# Fitting a nanobody to Osmia odorant-binding protein 5

This site on odorant-binding protein 5 from Osmia mixes acidic side chains with nonpolar ones, across both helices and loops. Covering a carboxylate strips away its water and usually calls for a polar partner, whereas hydrocarbon surface is best covered by more hydrocarbon. A binder must reconcile these demands within a small area.

Target sequence: MAVAINAEPDDVYLDLMKDQLIHCAKKNGLTEKTPKEIFYNELERGEEKASCLVECTMKLRSFIKDSKINLDNVQEFLKIVHADEPDLLKQKQKTAVDCFDKVKDIDGCKMAFSYVKCFMEN

Starting nanobody: QVQLQESGGGLVQAGGSLRLSCAVSGSSSYYLTMGWYRQAPGKQREFVASIKQFGTTNYRDSVKGRFTISRDNAKNTVYLQMNSLKPEDTAVYYCNALRKRRRGGPGPENYWGQGTQVTVSS

Co-folded model of the target and the binder:
Amino acid sequence: MAVAINAEPDDVYLDLMKDQLIHCAKKNGLTEKTPKEIFYNELERGEEKASCLVECTMKLRSFIKDSKINLDNVQEFLKIVHADEPDLLKQKQKTAVDCFDKVKDIDGCKMAFSYVKCFMEN
Amino acid sequence: QVQLQESGGGLVQAGGSLRLSCAVSGSSSYYLTMGWYRQAPGKQREFVASIKQFGTTNYRDSVKGRFTISRDNAKNTVYLQMNSLKPEDTAVYYCNALRKRRRGGPGPENYWGQGTQVTVSS
């Protein structure tokens, strides 16, 4: 997988999930925007409005199974994205586990948003 | 090459209010944890407030309830609303940005503005 040098990791994640973001955003009438615009515009509108877009996207990526974060699938995705940067991979894998622990008593759209917020902020 | 420009400082009487602004260029604020620090004459620079990309805030205990940090990611601008100002708040206020490690790039980077003077008279 070719990724530009000095690319922001969050932008790489959003680009790789673009089809799911666009699909989930169509439920809210957002059909002419880039994945970054979709994600960040909904985030600016607030957690309540963004949370179910995030859950929908994660379900389509199989990052949520049985109303819980599917940590194995998240970790496999991270291995693909960061295959050529082992130190960054280790950091992101640790963050994914730490954030999983923080949301284990939450569910639904709130869980999905809290997980992504935790992961992207850390 | 993140560049930060503070504005909004000045002279104000105790009990008054000021709003500081920090304009960010050279990077999208979506990639940055933003913060405010201050330094009074003869003292070390001290943390005042921070806000992460998704809005998680942290405050120095002595300013909690009086100061509010906020960000407008569309304008690439961070604000510090300072209410109920006290003479001990007198300092040069510095905007700070922390950029996460980028793919293939250096480790996390701190950037600082030039500072804006806040003087609170008794």

All structures and outcomes here are model predictions, untested by experiment. Numbering runs sequentially along each chain and follows no antibody scheme. Each step makes substitutions in the incumbent, the best nanobody so far.

## CDR2 and CDR3 at the two ends of the target chain

Problem 1. Does changing Phe54 to Asp and Arg103 to Ser impair binding?

Solution. Yes, predicted binding is severely impaired. In the incumbent, Phe54 lies against target Leu43, Lys117, Met120 and Glu121, while Arg103 forms salt bridges with target Asp84 and Glu85. The variant cannot be placed reliably. A carboxylate beside Glu121 is plausibly unfavourable, but either substitution could be responsible.

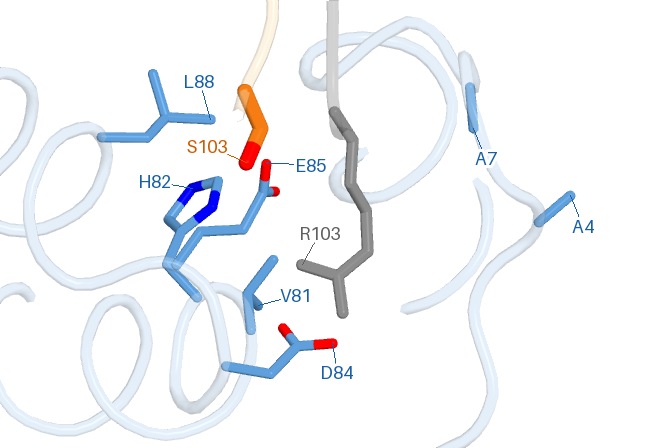
Arg103 to Ser, overlaid on the earlier pose near target Asp84 and Glu85, with the old side chain gray, the new one orange and target residues blue. In every panel, a dashed line is a polar contact in that particular model; the text goes by what most predictions agree on, which may be fewer bonds.

Problem 2. How would you characterise the impact of Phe54 to His with Gly104 to Val on the bound state?

Solution. The modelled bound state is greatly destabilised, and no dependable arrangement emerges. Histidine is more polar than phenylalanine and may suit target Leu43 and Met120 less well. Valine could also restrict the backbone through which Gly104 hydrogen-bonds to target Glu85.

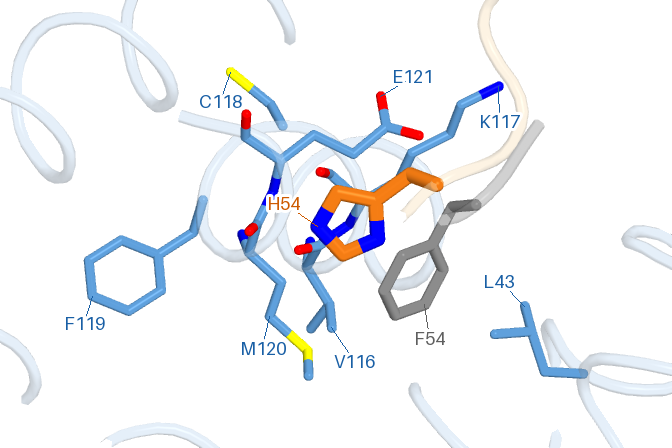
Phe54 to His, overlaid on the earlier pose near target Leu43, Lys117, Met120 and Glu121.

Problem 3. Relative to the incumbent, would Thr56 to Arg with Arg103 to Tyr be expected to raise or lower binding?

Solution. Lower it, most likely, and by a wide margin. The step removes the threonine that hydrogen-bonds to target Glu121 and the charge that pairs with target Asp84 and Glu85. The variant's position is too uncertain to show what replaces them.

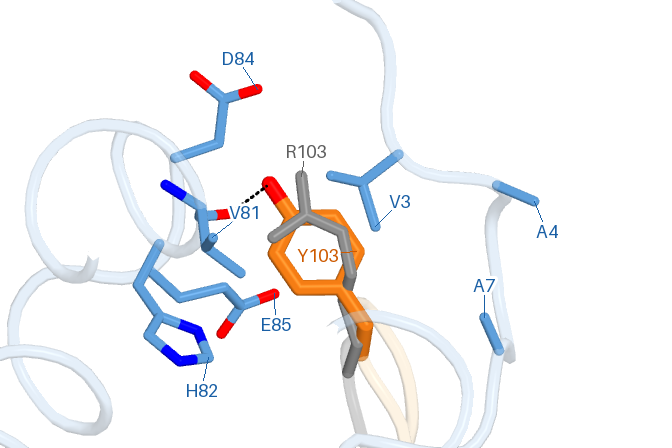
Arg103 to Tyr near target Val3, Asp84 and Glu85.

Problem 4. Does Thr56 to Trp do anything to binding at all?

Solution. Yes, it sharply weakens predicted binding, leaving no convincing fit. This lone substitution shows that position 56 is sensitive. Threonine's small hydroxyl-bearing side chain bonds to target Glu121, and a bulky indole probably forfeits that bond or crowds the neighbouring CDR2 contacts.

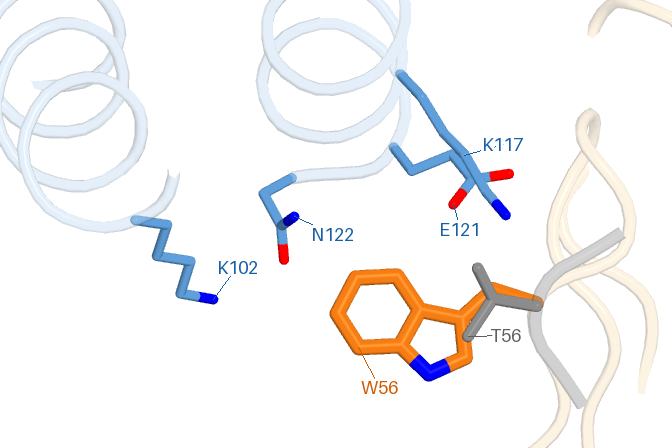
Thr56 to Trp near target Lys117, Glu121 and Asn122.

Problem 5. Does Phe54 to Tyr with Arg99 to Trp impair binding?

Solution. Yes, computed binding is badly impaired, and the complex has no reliable geometry. Tryptophan cannot reproduce the salt bridge from Arg99 to target Glu8, and tyrosine adds a hydroxyl to a ring with partly nonpolar surroundings. Their costs cannot be separated.

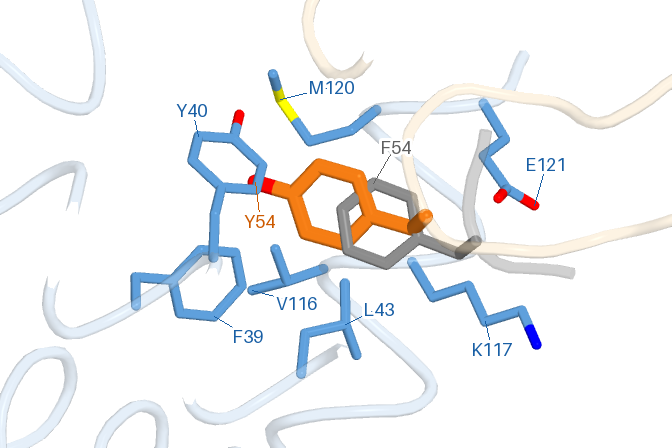
Phe54 to Tyr near target Phe39, Leu43 and Met120.

Problem 6. What is the impact of Phe54 to Leu with Arg99 to Val on the bound state?

Solution. It is predicted to be destabilised, less drastically than in the previous step, and the starting design remains the incumbent. Placement is again uncertain. Leucine is nonpolar but lacks the flat ring that meets target Leu43 and Met120, and valine offers target Glu8 no charge. Either loss may matter.

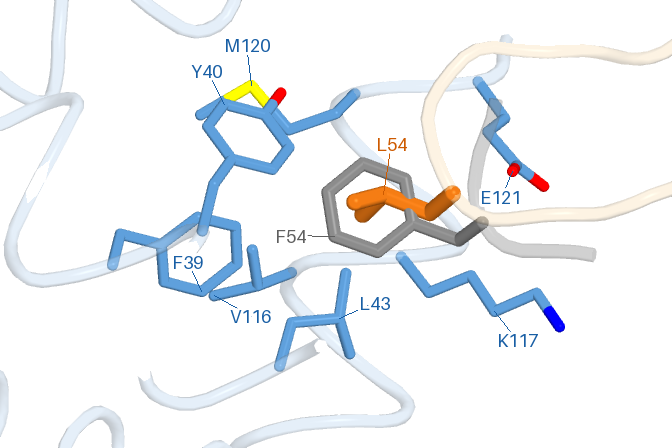
Phe54 to Leu near target Leu43, Lys117 and Met120.

## CDR1 and the helix carrying target Tyr40

Problem 7. Would Tyr30 to Trp be expected to raise or lower binding?

Solution. Raise it, most likely, and this variant becomes the incumbent. Tyr30 rests on target Tyr40 alone, whereas Trp30 also reaches Leu43 and Glu44. The broader ring presumably helps by covering more of the helix. Elsewhere, binder Gln53 gains a hydrogen bond to target Asp10 and binder Lys100 meets target Pro9, while binder Asn73 stops packing against Glu44.

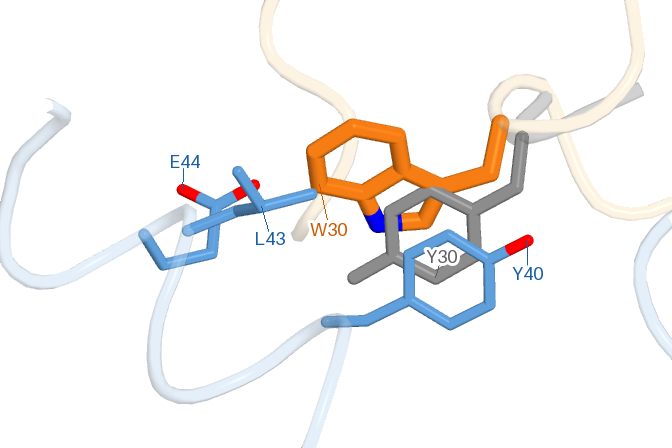
Tyr30 to Trp beside target Tyr40, Leu43 and Glu44.

Problem 8. Does Ser28 to Thr affect binding at all?

Solution. Yes, it weakens modelled binding, so serine stays. Ser28 has no persistent target contact, and threonine only grazes target Lys36. Binder Tyr31 gains a hydrogen bond to that lysine, while Trp30 loses contact with target Glu44. These small exchanges do not clearly explain the decline.

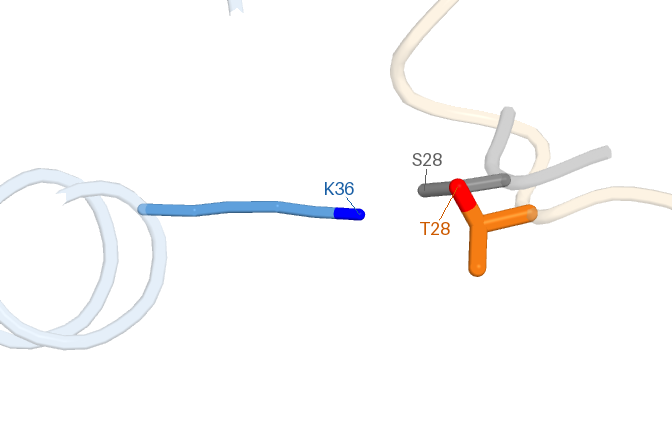
Ser28 to Thr beside target Lys36.

## CDR3 between the target's N-terminus and Glu85 loop

Problem 9. Does Arg103 to Leu with Gly104 to His impair binding?

Solution. No, it improves predicted binding, and both substitutions join Trp30 in the incumbent. Leu103 gives up the salt bridges to target Asp84 and Glu85 and a hydrogen bond to the Val81 backbone. It keeps the backbone pairing with target Asn6 and Ala7, and extends its packing from Val3 to Ala7, Pro9 and Val12.

Where Gly104 merely brushes target Ile5 before this step, His104 lies against Val3, Ile5 and Glu85, with a backbone hydrogen bond to Glu85. The added nonpolar contact seems to outweigh the lost ion pairs, though neither substitution can take sole credit.

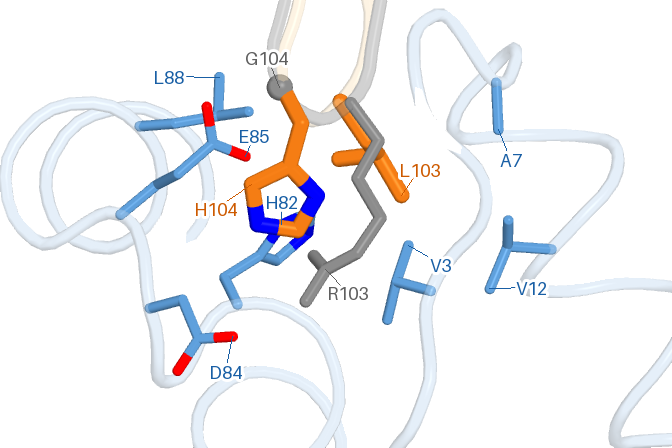
Arg103 to Leu and Gly104 to His among target Val3, Ala7, Val12, Asp84 and Glu85.

Problem 10. How does Arg101 to His affect the bound state?

Solution. The computed bound state is strongly destabilised. In the incumbent, Arg101 forms a salt bridge with target Glu85 and leans on Leu88. Histidine, shorter and mostly neutral, keeps only the Leu88 contact. The ion pair therefore appears important, perhaps especially now that position 103 supplies no charge.

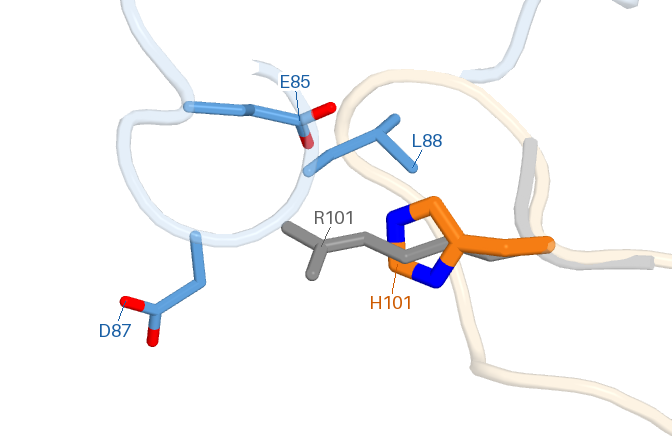
Arg101 to His near target Glu85, Asp87 and Leu88.

Problem 11. Should Arg99 to Gln with His104 to Phe be expected to raise or lower binding?

Solution. Lower it considerably, in all likelihood. Gln99 makes only a glancing contact with target Glu8 in place of the salt bridge. Phe104 preserves the histidine's contacts and adds target Asp84. The missing bridge is a natural suspect, but a nonpolar ring beside two carboxylates could contribute.

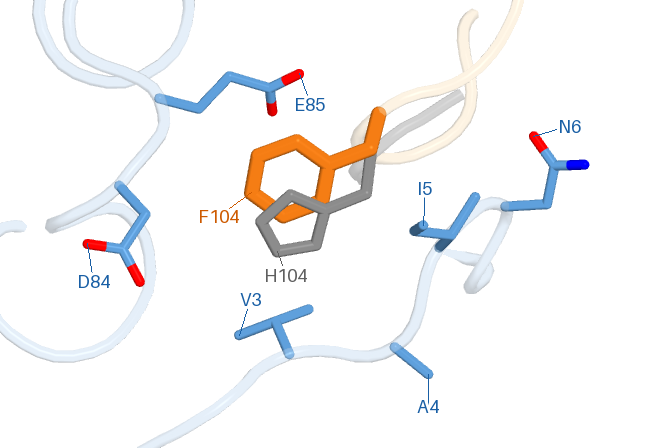
His104 to Phe near target Val3, Ile5, Asp84 and Glu85.

Problem 12. Does Arg99 to Ile with Gly105 to Asn do anything to binding?

Solution. Yes, predicted binding becomes much weaker. Ile99 trades the bridge to target Glu8 for packing against Pro9, and Asn105 loses glycine's light touch on target Asn6 and Glu85. The nanobody shifts, gaining some CDR2 contact but losing others, including its Lys100 bond to the target Met120 backbone and its Arg101 contact with target Leu88. Either substitution might drive that movement.

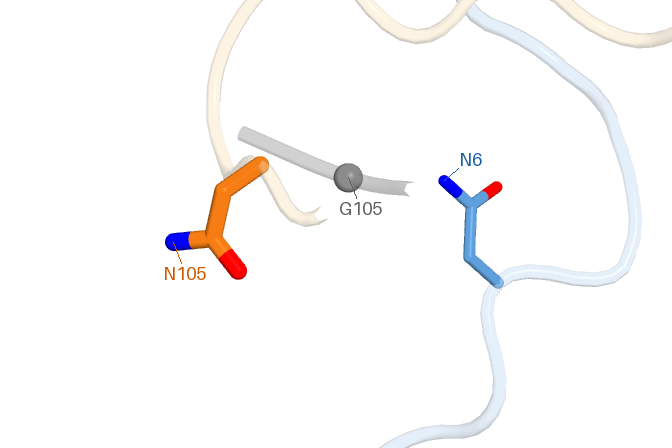
Gly105 to Asn beside target Asn6.

Problem 13. Does Lys100 to Arg with His104 to Tyr impair binding?

Solution. Yes, binding is impaired in the model. Arg100 adds a salt bridge to target Asp10 while remaining near the like charge of target Lys92, and Tyr104 adds packing and a hydrogen bond to target Asp84. Binder Phe54 loses contact with target Phe113. The contacts do not readily explain this outcome, a reminder that extra polar bonds need not help.

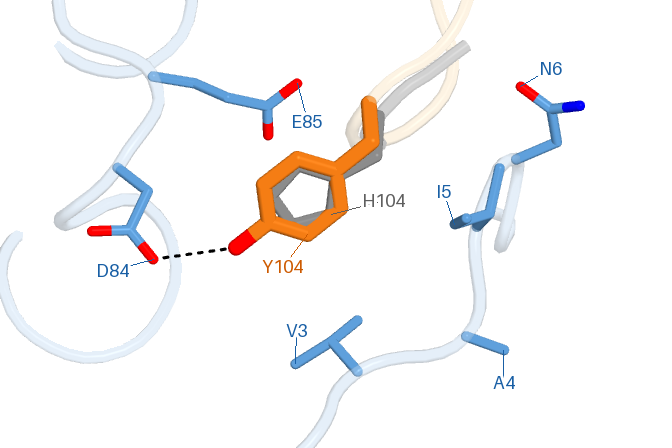
His104 to Tyr near target Val3, Ile5, Asp84 and Glu85.

## Around target Asp11 and the C-terminal helix

Problem 14. How would you characterise the effect of Tyr31 to Thr with Pro106 to Glu on the bound state?

Solution. The predicted bound state is destabilised. Tyr31 packs against target Glu8 and Asp11 and hydrogen-bonds to Asp11 and Lys36, whereas threonine only skims target Tyr40. Position 106 scarcely meets target Asn6 in either form. Losing tyrosine's reach is a plausible cause, although replacing proline may also loosen CDR3.

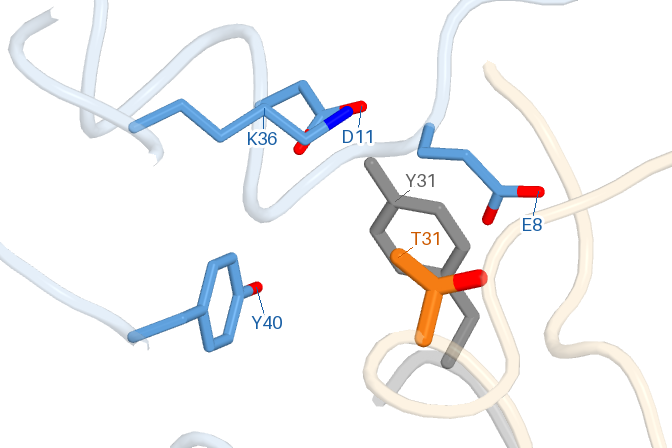
Tyr31 to Thr among target Glu8, Asp11, Lys36 and Tyr40.

Problem 15. Relative to the incumbent, would Gln53 to Glu with Phe54 to Tyr raise or lower binding?

Solution. It is expected to lower it steeply, and no trustworthy placement results. Gln53 hydrogen-bonds to the backbone of target Met120, and Phe54 sits among target Phe39, Leu43, Phe113 and Met120. Glutamate lacks glutamine's amide donor and may repel target Glu121, while tyrosine's hydroxyl may fit poorly in that nonpolar cluster.

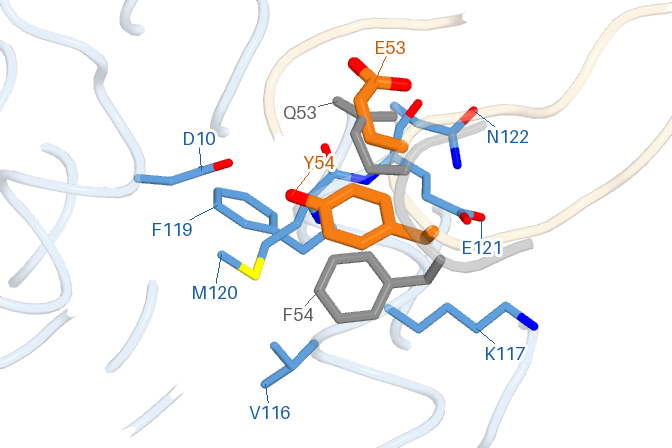
Gln53 to Glu and Phe54 to Tyr, overlaid on the earlier pose near target Asp10, Met120 and Glu121.

## The whole interface

The best design is the incumbent from step 9, carrying Tyr30 to Trp, Arg103 to Leu and Gly104 to His. It is predicted to be far better than the start, with moderate confidence in its interface.

Final nanobody: QVQLQESGGGLVQAGGSLRLSCAVSGSSSWYLTMGWYRQAPGKQREFVASIKQFGTTNYRDSVKGRFTISRDNAKNTVYLQMNSLKPEDTAVYYCNALRKRRLHGPGPENYWGQGTQVTVSS

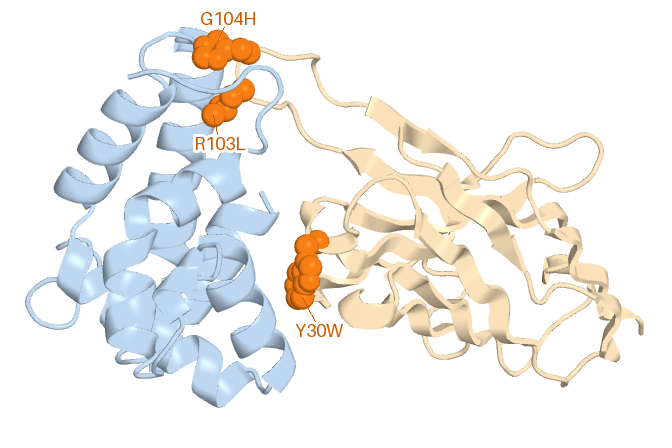
The final complex, with the target pale blue, the binder pale orange and side chains that differ from the start as orange spheres.

The predictions favour a broad aromatic ring at binder position 30, against target Tyr40 and Leu43, and leucine with histidine at 103 and 104, against the target's nonpolar N-terminal residues. They also favour a small hydrogen-bonding side chain at 56 for target Glu121 and a long, positive one at 101 for target Glu85.

On the weaker evidence of paired substitutions, they favour keeping binder Phe54 in its nonpolar cluster, Arg99 opposite target Glu8 and Tyr31 beside target Asp11. They disfavour bulk at 56, threonine at 28 and loss of charge at 101 and, less certainly, polar replacements at 54, neutral ones at 99 and larger rings at 104.